Interviewer: The target is the chemotaxis signal relay protein CheX from Rhodobacterales: MDDVLKLPETMDVARARTLFDDLFRRRGTPLTIDASRVEKASALAVEVMVASARQWRSDGISFAIAPMSDAMLETCGGLGLDPGTFMPAHAPIAKEGGAR

The starting minibinder is: SSPRDFLRRPGGSLLAVLFRREGSTVEDAAIAFAVYAADAPKLRRMSREQRRRHLRELAEFLKERFPSEEDARRLDAVAREALRRA

Backbone model:
């Protein structure tokens, strides 16, 4: 059963630091981050989320960011990330020519 | 594939080095920062002002996790080089 970590409306630099510390403590446990309320996110916050997705994937432990608000989806899209970035237990990131 | 290709993928992140409590050195972090700053696709989506602010914030975040004076000096050097090029 995944723990759920709910993000606040604004993920500024200070909140990104807090998020990292919380994720560091939770490493090794299945986790879902609920980003449904996020209206603004700093690039640092996005980097923290990407790093955690990579680390949980490397650990072989369940990780997801779901649901994501429209604002969060837009922020990730603007940075060239797709929503599947945060679902690392699935098909490879590459297009149809690569592994799925 | 090359380490540069890995960092370009959606799952690649320079901050992943920080999850290794006892396994990562400041040199690992500095190398990851330099590669990220030179080649990360996310940075190409930002204005110059946004890139510079983001890189400064990342460098400070790393320095908080490598608090010795020597480590901070190493990270400052890498960050200043990256900012000169941004």
């Amino acid at each position: 059963m995944d723990d759920v970590l709910k993000l606040p409306e604004t993920m500024d630099v200070a909140r990104a630091r807090t998020l990292f510390d919380d994720l560091f403590r939770r490493r090794g446990t299945p986790l879902t981050i609920d980003a449904s309320r996020v209206e603004k996110a700093s690039a640092l916050a996005v980097e923290v989320m990407v790093a955690s997705a990579r680390q949980w994937r490397s650990d072989g432990i369940s990780f997801a960011i779901a649901p994501m608000s429209d604002a969060m989806l837009e922020t990730c899209g603007g940075l060239g990330l797709d929503p599947g970035t945060f679902m690392p237990a699935h098909a490879p990131i590459a297009k149809e020519g690569g592994a799925r | 594939s090359s380490p540069r290709d890995f960092l370009r993928r959606p799952g690649g992140s320079l901050l992943a080095v920080l999850f290794r409590r006892e396994g990562s050195t400041v040199e690992d972090a500095a190398i990851a920062f330099a590669v990220y700053a030179a080649d990360a696709p996310k940075l190409r989506r930002m204005s110059r002002e946004q890139r510079r602010r983001h890189l400064r914030e990342l460098a400070e975040f790393l320095k908080e996790r490598f608090p010795s004076e020597e480590d901070a000096r190493r990270l400052d050097a890498v960050a200043r080089e990256a900012l000169r090029r941004a």

Every structure and every effect on binding described here comes from computation, not measurement.

If K42D and H54L were adopted together, would they be worth keeping for binding?

Designer: No, predicted binding declines sharply. In the template, our best design so far, binder Lys42 forms a salt bridge with target Glu47 and lies against Leu79 and Leu81, while binder His54 meets target Ala43. The mutant has no reliable pose. An acid near Glu47 could be repelled, but either mutation may be responsible.

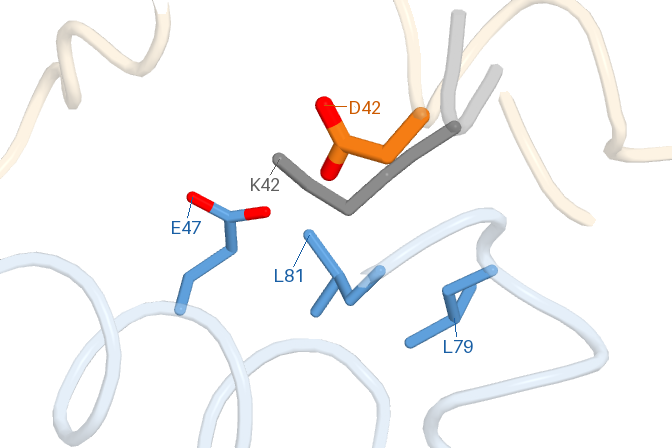
K42D near target Glu47, Leu79 and Leu81, with the old side chain gray, the new one orange and target residues blue. Here and below, any dashes link polar atoms that lie close in one sampled model; some don't hold up in repeat predictions, and the text doesn't count them.

Interviewer: Relative to the template, would F19E with R45S be expected to raise or lower binding?

Designer: Lower it greatly, most likely. Binder Phe19 nestles among target Phe20, Leu23, Phe24, Ala51, Ser52, Gln55 and Trp56, and binder Arg45 rests on target Leu79. The mutant cannot be placed with confidence. Burying a charge in that largely hydrophobic pocket is probably costly, though R45S may contribute.

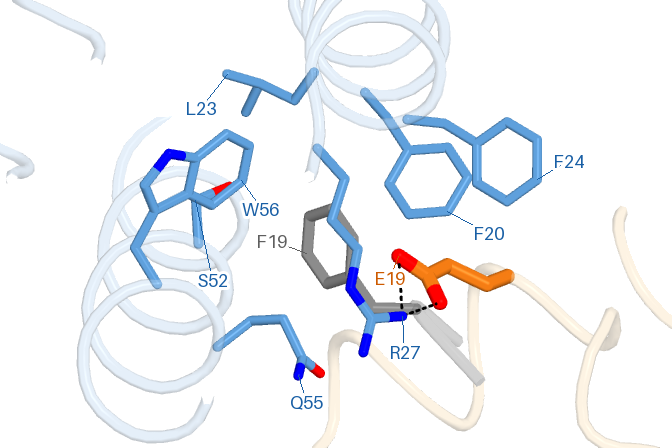
F19E with target Phe20, Leu23, Phe24, Arg27, Ser52, Gln55 and Trp56.

Interviewer: Is R9D bad news for binding?

Designer: No, good news: predicted binding rises. The binder's loop residue Arg9 has no steady contact, whereas Asp9 grazes target Arg54, so attraction may be replacing repulsion. Binder Lys42 also settles against target Glu47, and binder Arg45 gains a hydrogen bond to the backbone of target Gly78. This mutant becomes the template.

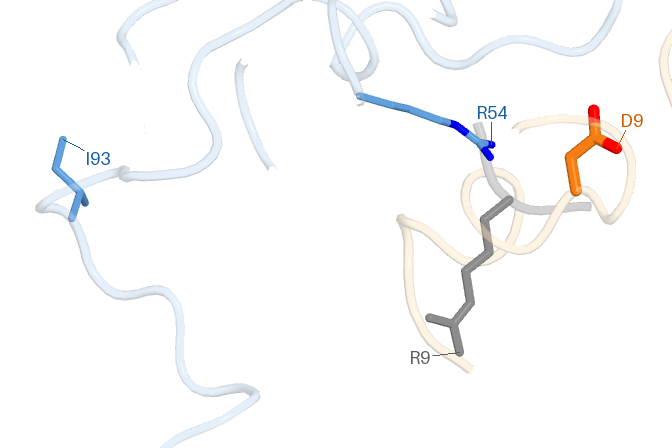
R9D with target Arg54 and Ile93.

Interviewer: Is the K42Y and F61Y mutant predicted to strengthen or weaken binding?

Designer: It is predicted to weaken it severely, with no trustworthy pose. Tyrosine at binder position 42 cannot keep the salt bridge to target Glu47. Binder Phe61 covers target Arg17, Phe20 and Leu44, where an added hydroxyl might fit poorly. The two effects can't be separated.

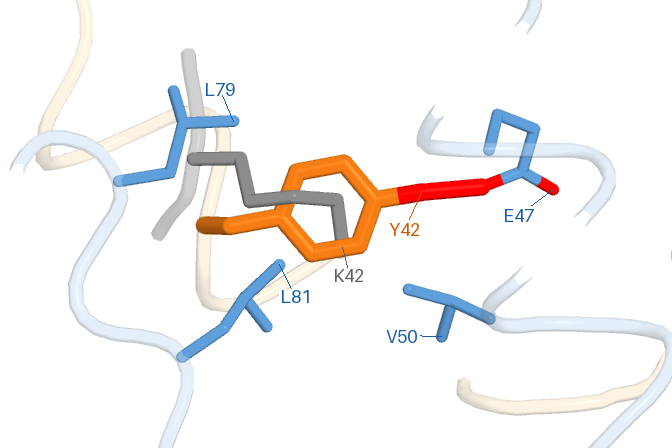
K42Y with target Glu47, Val50, Leu79 and Leu81.

Interviewer: Choose one label for L58W: beneficial, detrimental or neutral.

Designer: Strongly detrimental, by prediction. Binder Leu58, on helix 5, only brushes target Leu44. Tryptophan presses against Leu44 and Glu47, while binder Arg45 loses its hydrogen bond to target Gly78. The large ring may crowd the interface, so more contact need not mean a better fit.

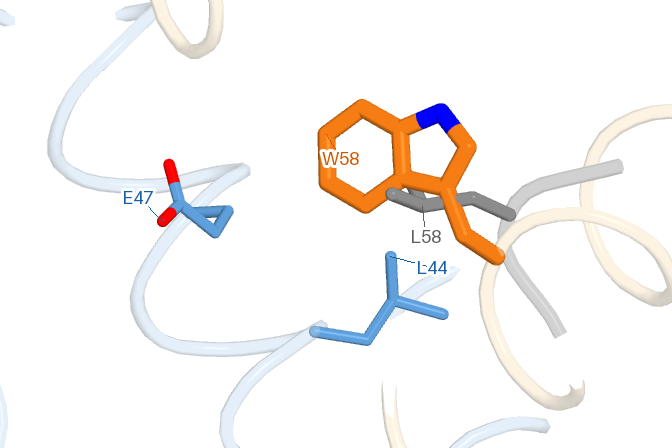
L58W with target Leu44 and Glu47.

Interviewer: What is the net effect on binding when the template takes A16S?

Designer: Essentially none is predicted. Binder Ala16 lightly touches target Ala51 and Gln55, and serine adds a glancing contact with Arg54. Binder Lys42 lies less closely against target Glu47. Either small residue seems to suit this edge position, and the template keeps alanine.

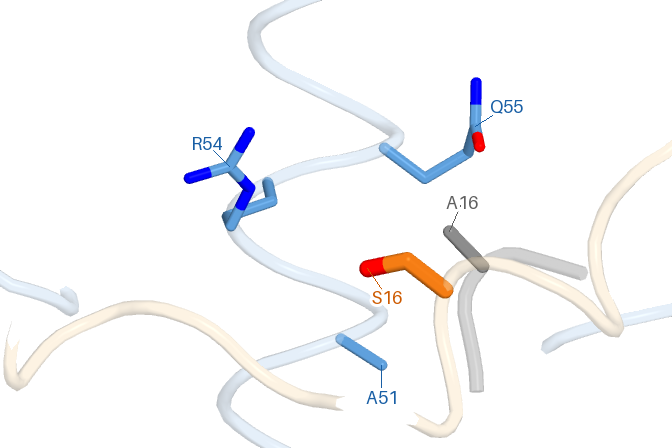
A16S with target Ala51, Arg54 and Gln55.

Interviewer: Would Y36R be worth keeping?

Designer: No, computed binding falls steeply. Binder Tyr36, on helix 3, lies against target Glu47 and hydrogen bonds to it. Arginine makes a salt bridge there, and binder His54 and Leu58 also engage Glu47. But binder Lys42 loses its own bridge and its packing with target Glu47 and Leu79. The new charge seems to displace an existing partner.

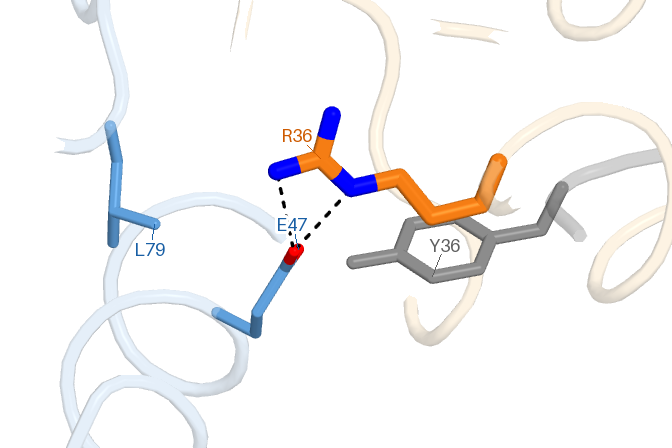
Y36R with target Glu47 and Leu79.

Interviewer: Would G12D with F19L be expected to raise or lower binding?

Designer: Lower it a great deal, most likely, and no dependable pose emerges. Binder Gly12 sits just within reach of target Arg54, where an acid might seem welcome, though replacing glycine can strain a backbone. Leucine at binder position 19 stays hydrophobic but may underfill the pocket. Either could explain the loss.

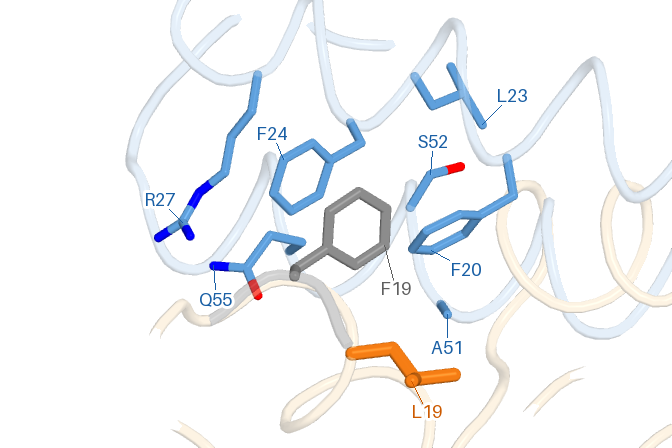
F19L, laid onto the earlier design's pose, with target Phe20, Leu23, Phe24, Arg27, Ala51, Ser52 and Gln55.

Interviewer: Is K42A bad news?

Designer: Yes, predicted binding suffers. Alanine keeps target Leu79 but cannot reach Glu47 or Leu81. Binder Arg45 also loses its bond to target Gly78, and binder Met46 leaves target Leu79. Position 42 evidently matters, though this mutation removes length and charge at once.

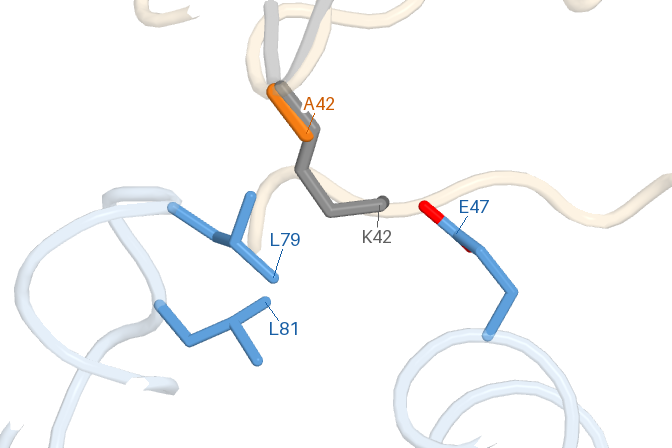
K42A with target Glu47, Leu79 and Leu81.

Interviewer: Is K42E with H54L predicted to strengthen or weaken binding?

Designer: To weaken it greatly. Binder Glu42 still touches target Leu79, but it loses Leu81 and puts a negative charge beside Glu47. Binder Leu54 spreads from target Ala43 onto Leu44 and Glu47, and binder Leu15, Phe19 and Arg21 gain contacts too. Repulsion plausibly outweighs all that, although H54L may do harm of its own.

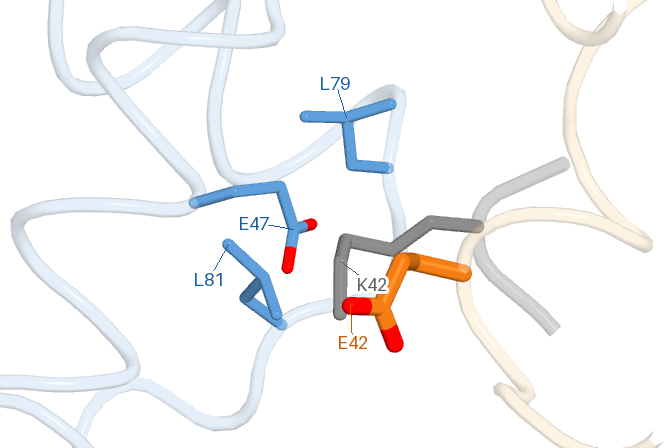
K42E with target Glu47, Leu79 and Leu81.

Interviewer: Which label fits R4G with R20Q: beneficial, detrimental or neutral?

Designer: Neutral, as modelled. Binder position 4, on helix 1, has no lasting target contact with either residue. In a loop, binder Arg20 skims target Arg27, and glutamine skims both Arg27 and Gln55. These positions look peripheral, and neither mutation is kept.

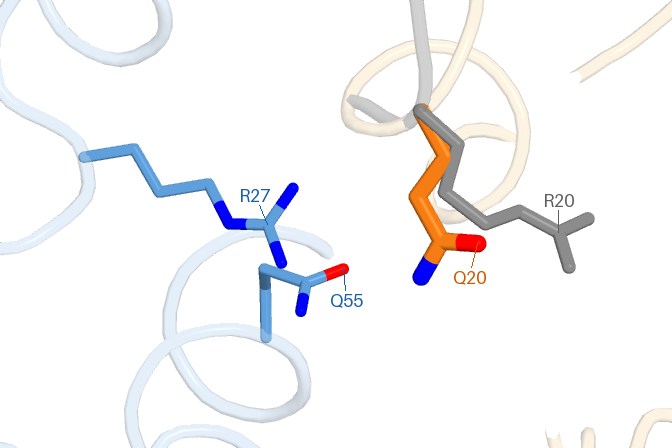
R20Q with target Arg27 and Gln55.

Interviewer: What is the net effect of L18W with R65L?

Designer: A net loss in predicted binding. Binder residue 18 contacts target Phe20 as either leucine or tryptophan, so the bulk gains no new partner. Binder Arg65 gives up its salt bridge with target Asp21, and leucine rests on Phe20 instead. The lost bridge, crowding around Phe20, or both could be the cause.

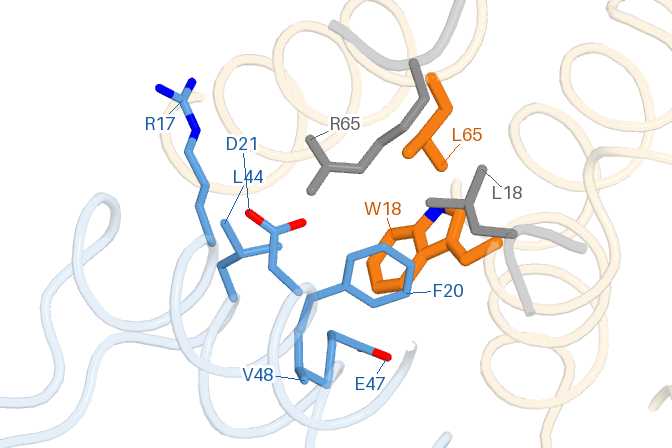
L18W and R65L with target Arg17, Phe20, Asp21, Leu44, Glu47 and Val48.

Interviewer: If F19N were adopted, would it be worth keeping?

Designer: No, predicted binding drops heavily. Binder Asn19 retains the backbone hydrogen bond to target Arg27 and the contact with Phe20, but loses Leu23, Phe24, Ala51, Ser52, Gln55 and Trp56. Since this mutation comes alone, it points to the phenylalanine ring as an anchor that a small polar side chain cannot replace.

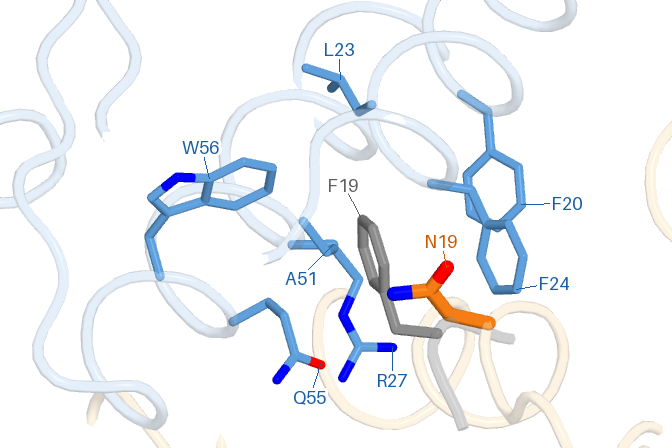
F19N with target Phe20, Leu23, Phe24, Arg27, Ala51, Gln55 and Trp56.

Interviewer: Would D9R with K42M be expected to raise or lower binding?

Designer: Neither; it would likely stay about the same. Binder residue 9 loses its light touch on target Arg54, while the backbone of binder Gly12 gains a hydrogen bond there. Binder Met42 keeps target Leu79 and Leu81 without the Glu47 bridge. Reverting position 9 should cost something, so methionine may be compensating. The template stays.

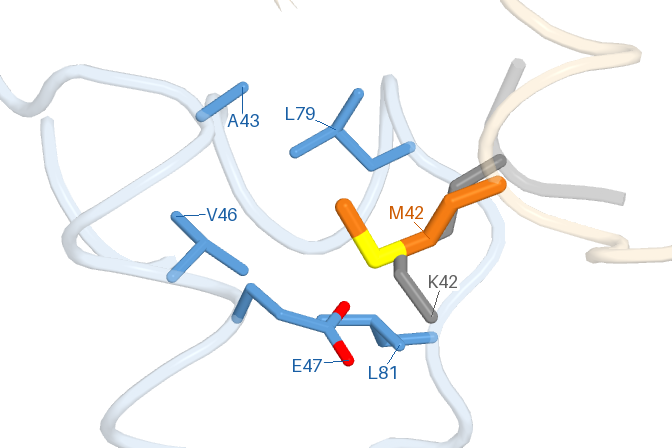
K42M with target Ala43, Val46, Glu47, Leu79 and Leu81.

Interviewer: Is L15A with K42M bad news?

Designer: No, predicted binding improves, and both mutations enter the template. On helix 2, binder Leu15 contacts target Glu47 and Val48, whereas alanine meets Ala51. Binder Met42 lies along target Glu47, Leu79 and Leu81. Binder Leu14 now reaches target Glu47 and binder Phe19 leans on target Arg27, though binder Arg45 loses its bond to target Gly78. The smaller residue may let the helix settle while methionine covers the leucines, but the credit belongs to the pair.

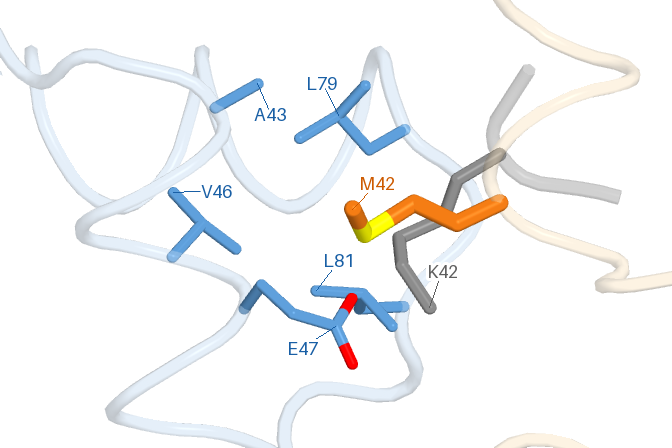
K42M with target Ala43, Val46, Glu47, Leu79 and Leu81.

Interviewer: Is A15E with F61I predicted to strengthen or weaken binding?

Designer: Neither; predicted binding holds about level. Binder Glu15 keeps target Ala51 and extends to Arg54, while binder Ile61 covers target Arg17, Phe20 and Leu44 as phenylalanine does. Binder Glu57 and Leu58 gain contact with target Leu44, but binder Glu64 comes close to the like charge of target Asp21. Gains and losses may cancel, and the template is unchanged.

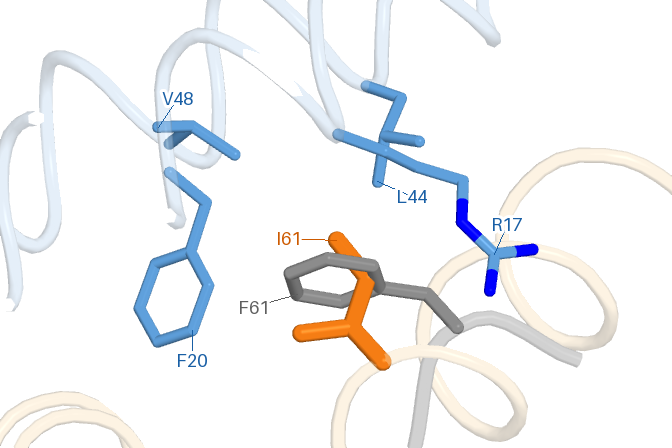
F61I with target Arg17, Phe20, Leu44 and Val48.

Interviewer: Is M42D beneficial, detrimental or neutral?

Designer: Detrimental, in the prediction. Binder Asp42 holds on to target Leu79, but loses methionine's packing with Leu81 and Glu47 and brings its charge near that glutamate. With no second mutation involved, this supports the idea that an acid suits the site poorly.

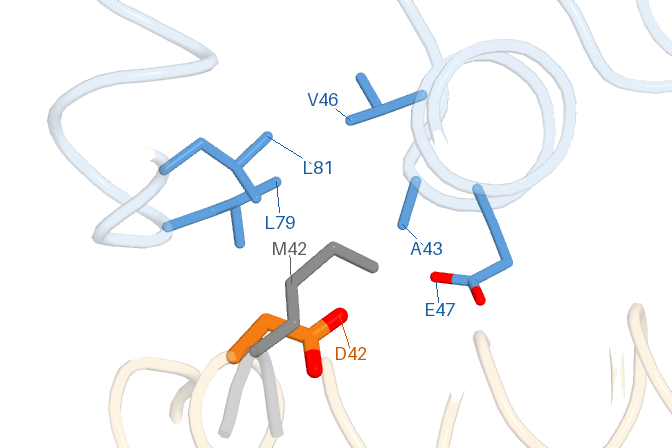
M42D with target Ala43, Val46, Glu47, Leu79 and Leu81.

Interviewer: What is the net effect of D9K with M42Y?

Designer: A computed loss in binding. In the current template, binder Asp9 forms a salt bridge with target Arg54, and lysine makes no stable contact in its place. Binder Tyr42 keeps target Leu79 and Leu81 and hydrogen bonds to Glu47. The broken bridge is a plausible cause, but the rigid ring may also fit less well.

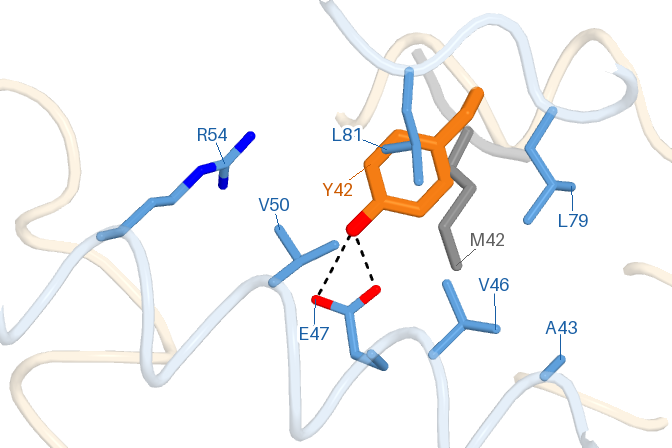
M42Y with target Ala43, Val46, Glu47, Val50, Arg54, Leu79 and Leu81.

Interviewer: Would L18R be worth keeping?

Designer: No, predicted binding declines drastically. Binder residue 18 still touches target Phe20, and binder Arg45 even gains hydrogen bonds to the backbone of target Gly77 and Gly78. The contacts don't explain the loss, although a charge may be costly in this hydrophobic spot.

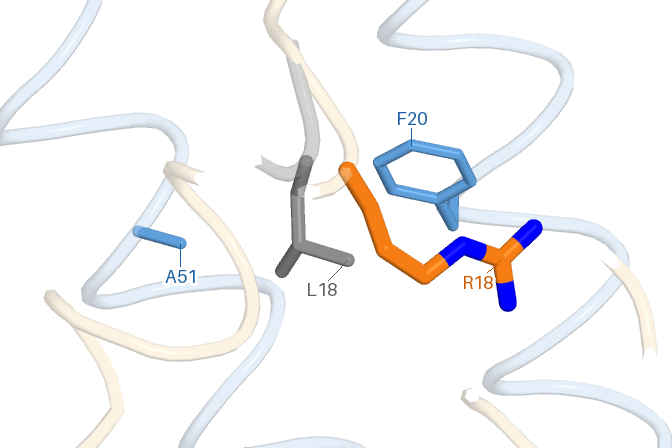
L18R with target Phe20 and Ala51.

Interviewer: Which design comes out best overall?

Designer: The one carrying R9D, L15A and K42M. It is predicted to bind far better than the start, with a confidently modelled interface. Its sequence is: SSPRDFLRDPGGSLAAVLFRREGSTVEDAAIAFAVYAADAPMLRRMSREQRRRHLRELAEFLKERFPSEEDARRLDAVAREALRRA

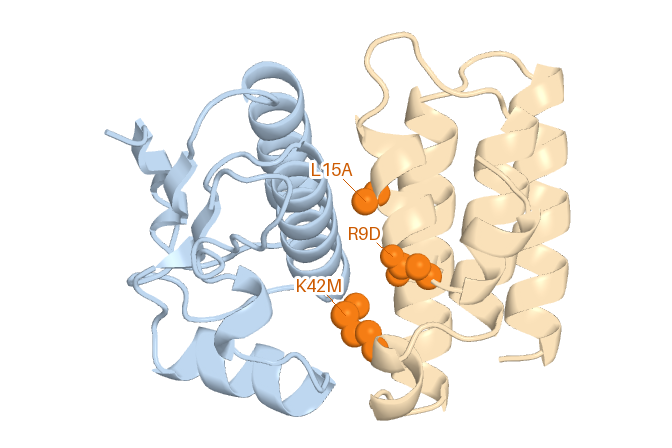
The whole final complex, with the target pale blue, the binder pale orange and side chains that differ from the start as orange spheres.

Interviewer: So what does this target want from a binder?

Designer: The predictions favor phenylalanine at binder position 19, filling the pocket around target Phe20, Leu23, Phe24 and Trp56. Nearby, they favor leucine at binder position 18 and a hydrophobic residue at 61, phenylalanine or possibly isoleucine, against target Phe20.

Binder position 42 does best with a long, flexible side chain across target Leu79 and Leu81. Methionine serves without a salt bridge, and is favored together with alanine at 15. Binder Tyr36 supplies a hydrogen bond to target Glu47.

Around these, the favored design pairs opposite charges: binder Asp9 with target Arg54, binder Glu64 with target Arg17, and binder Arg65 with target Asp21, though only position 9 is changed on its own.

On the binder, the predictions argue against a small polar residue at 19, arginine at 18 or 36, tryptophan at 58, and an acid or a very short side chain at 42. Extra contacts appear to be worth little when they crowd the interface or displace a partner already in place.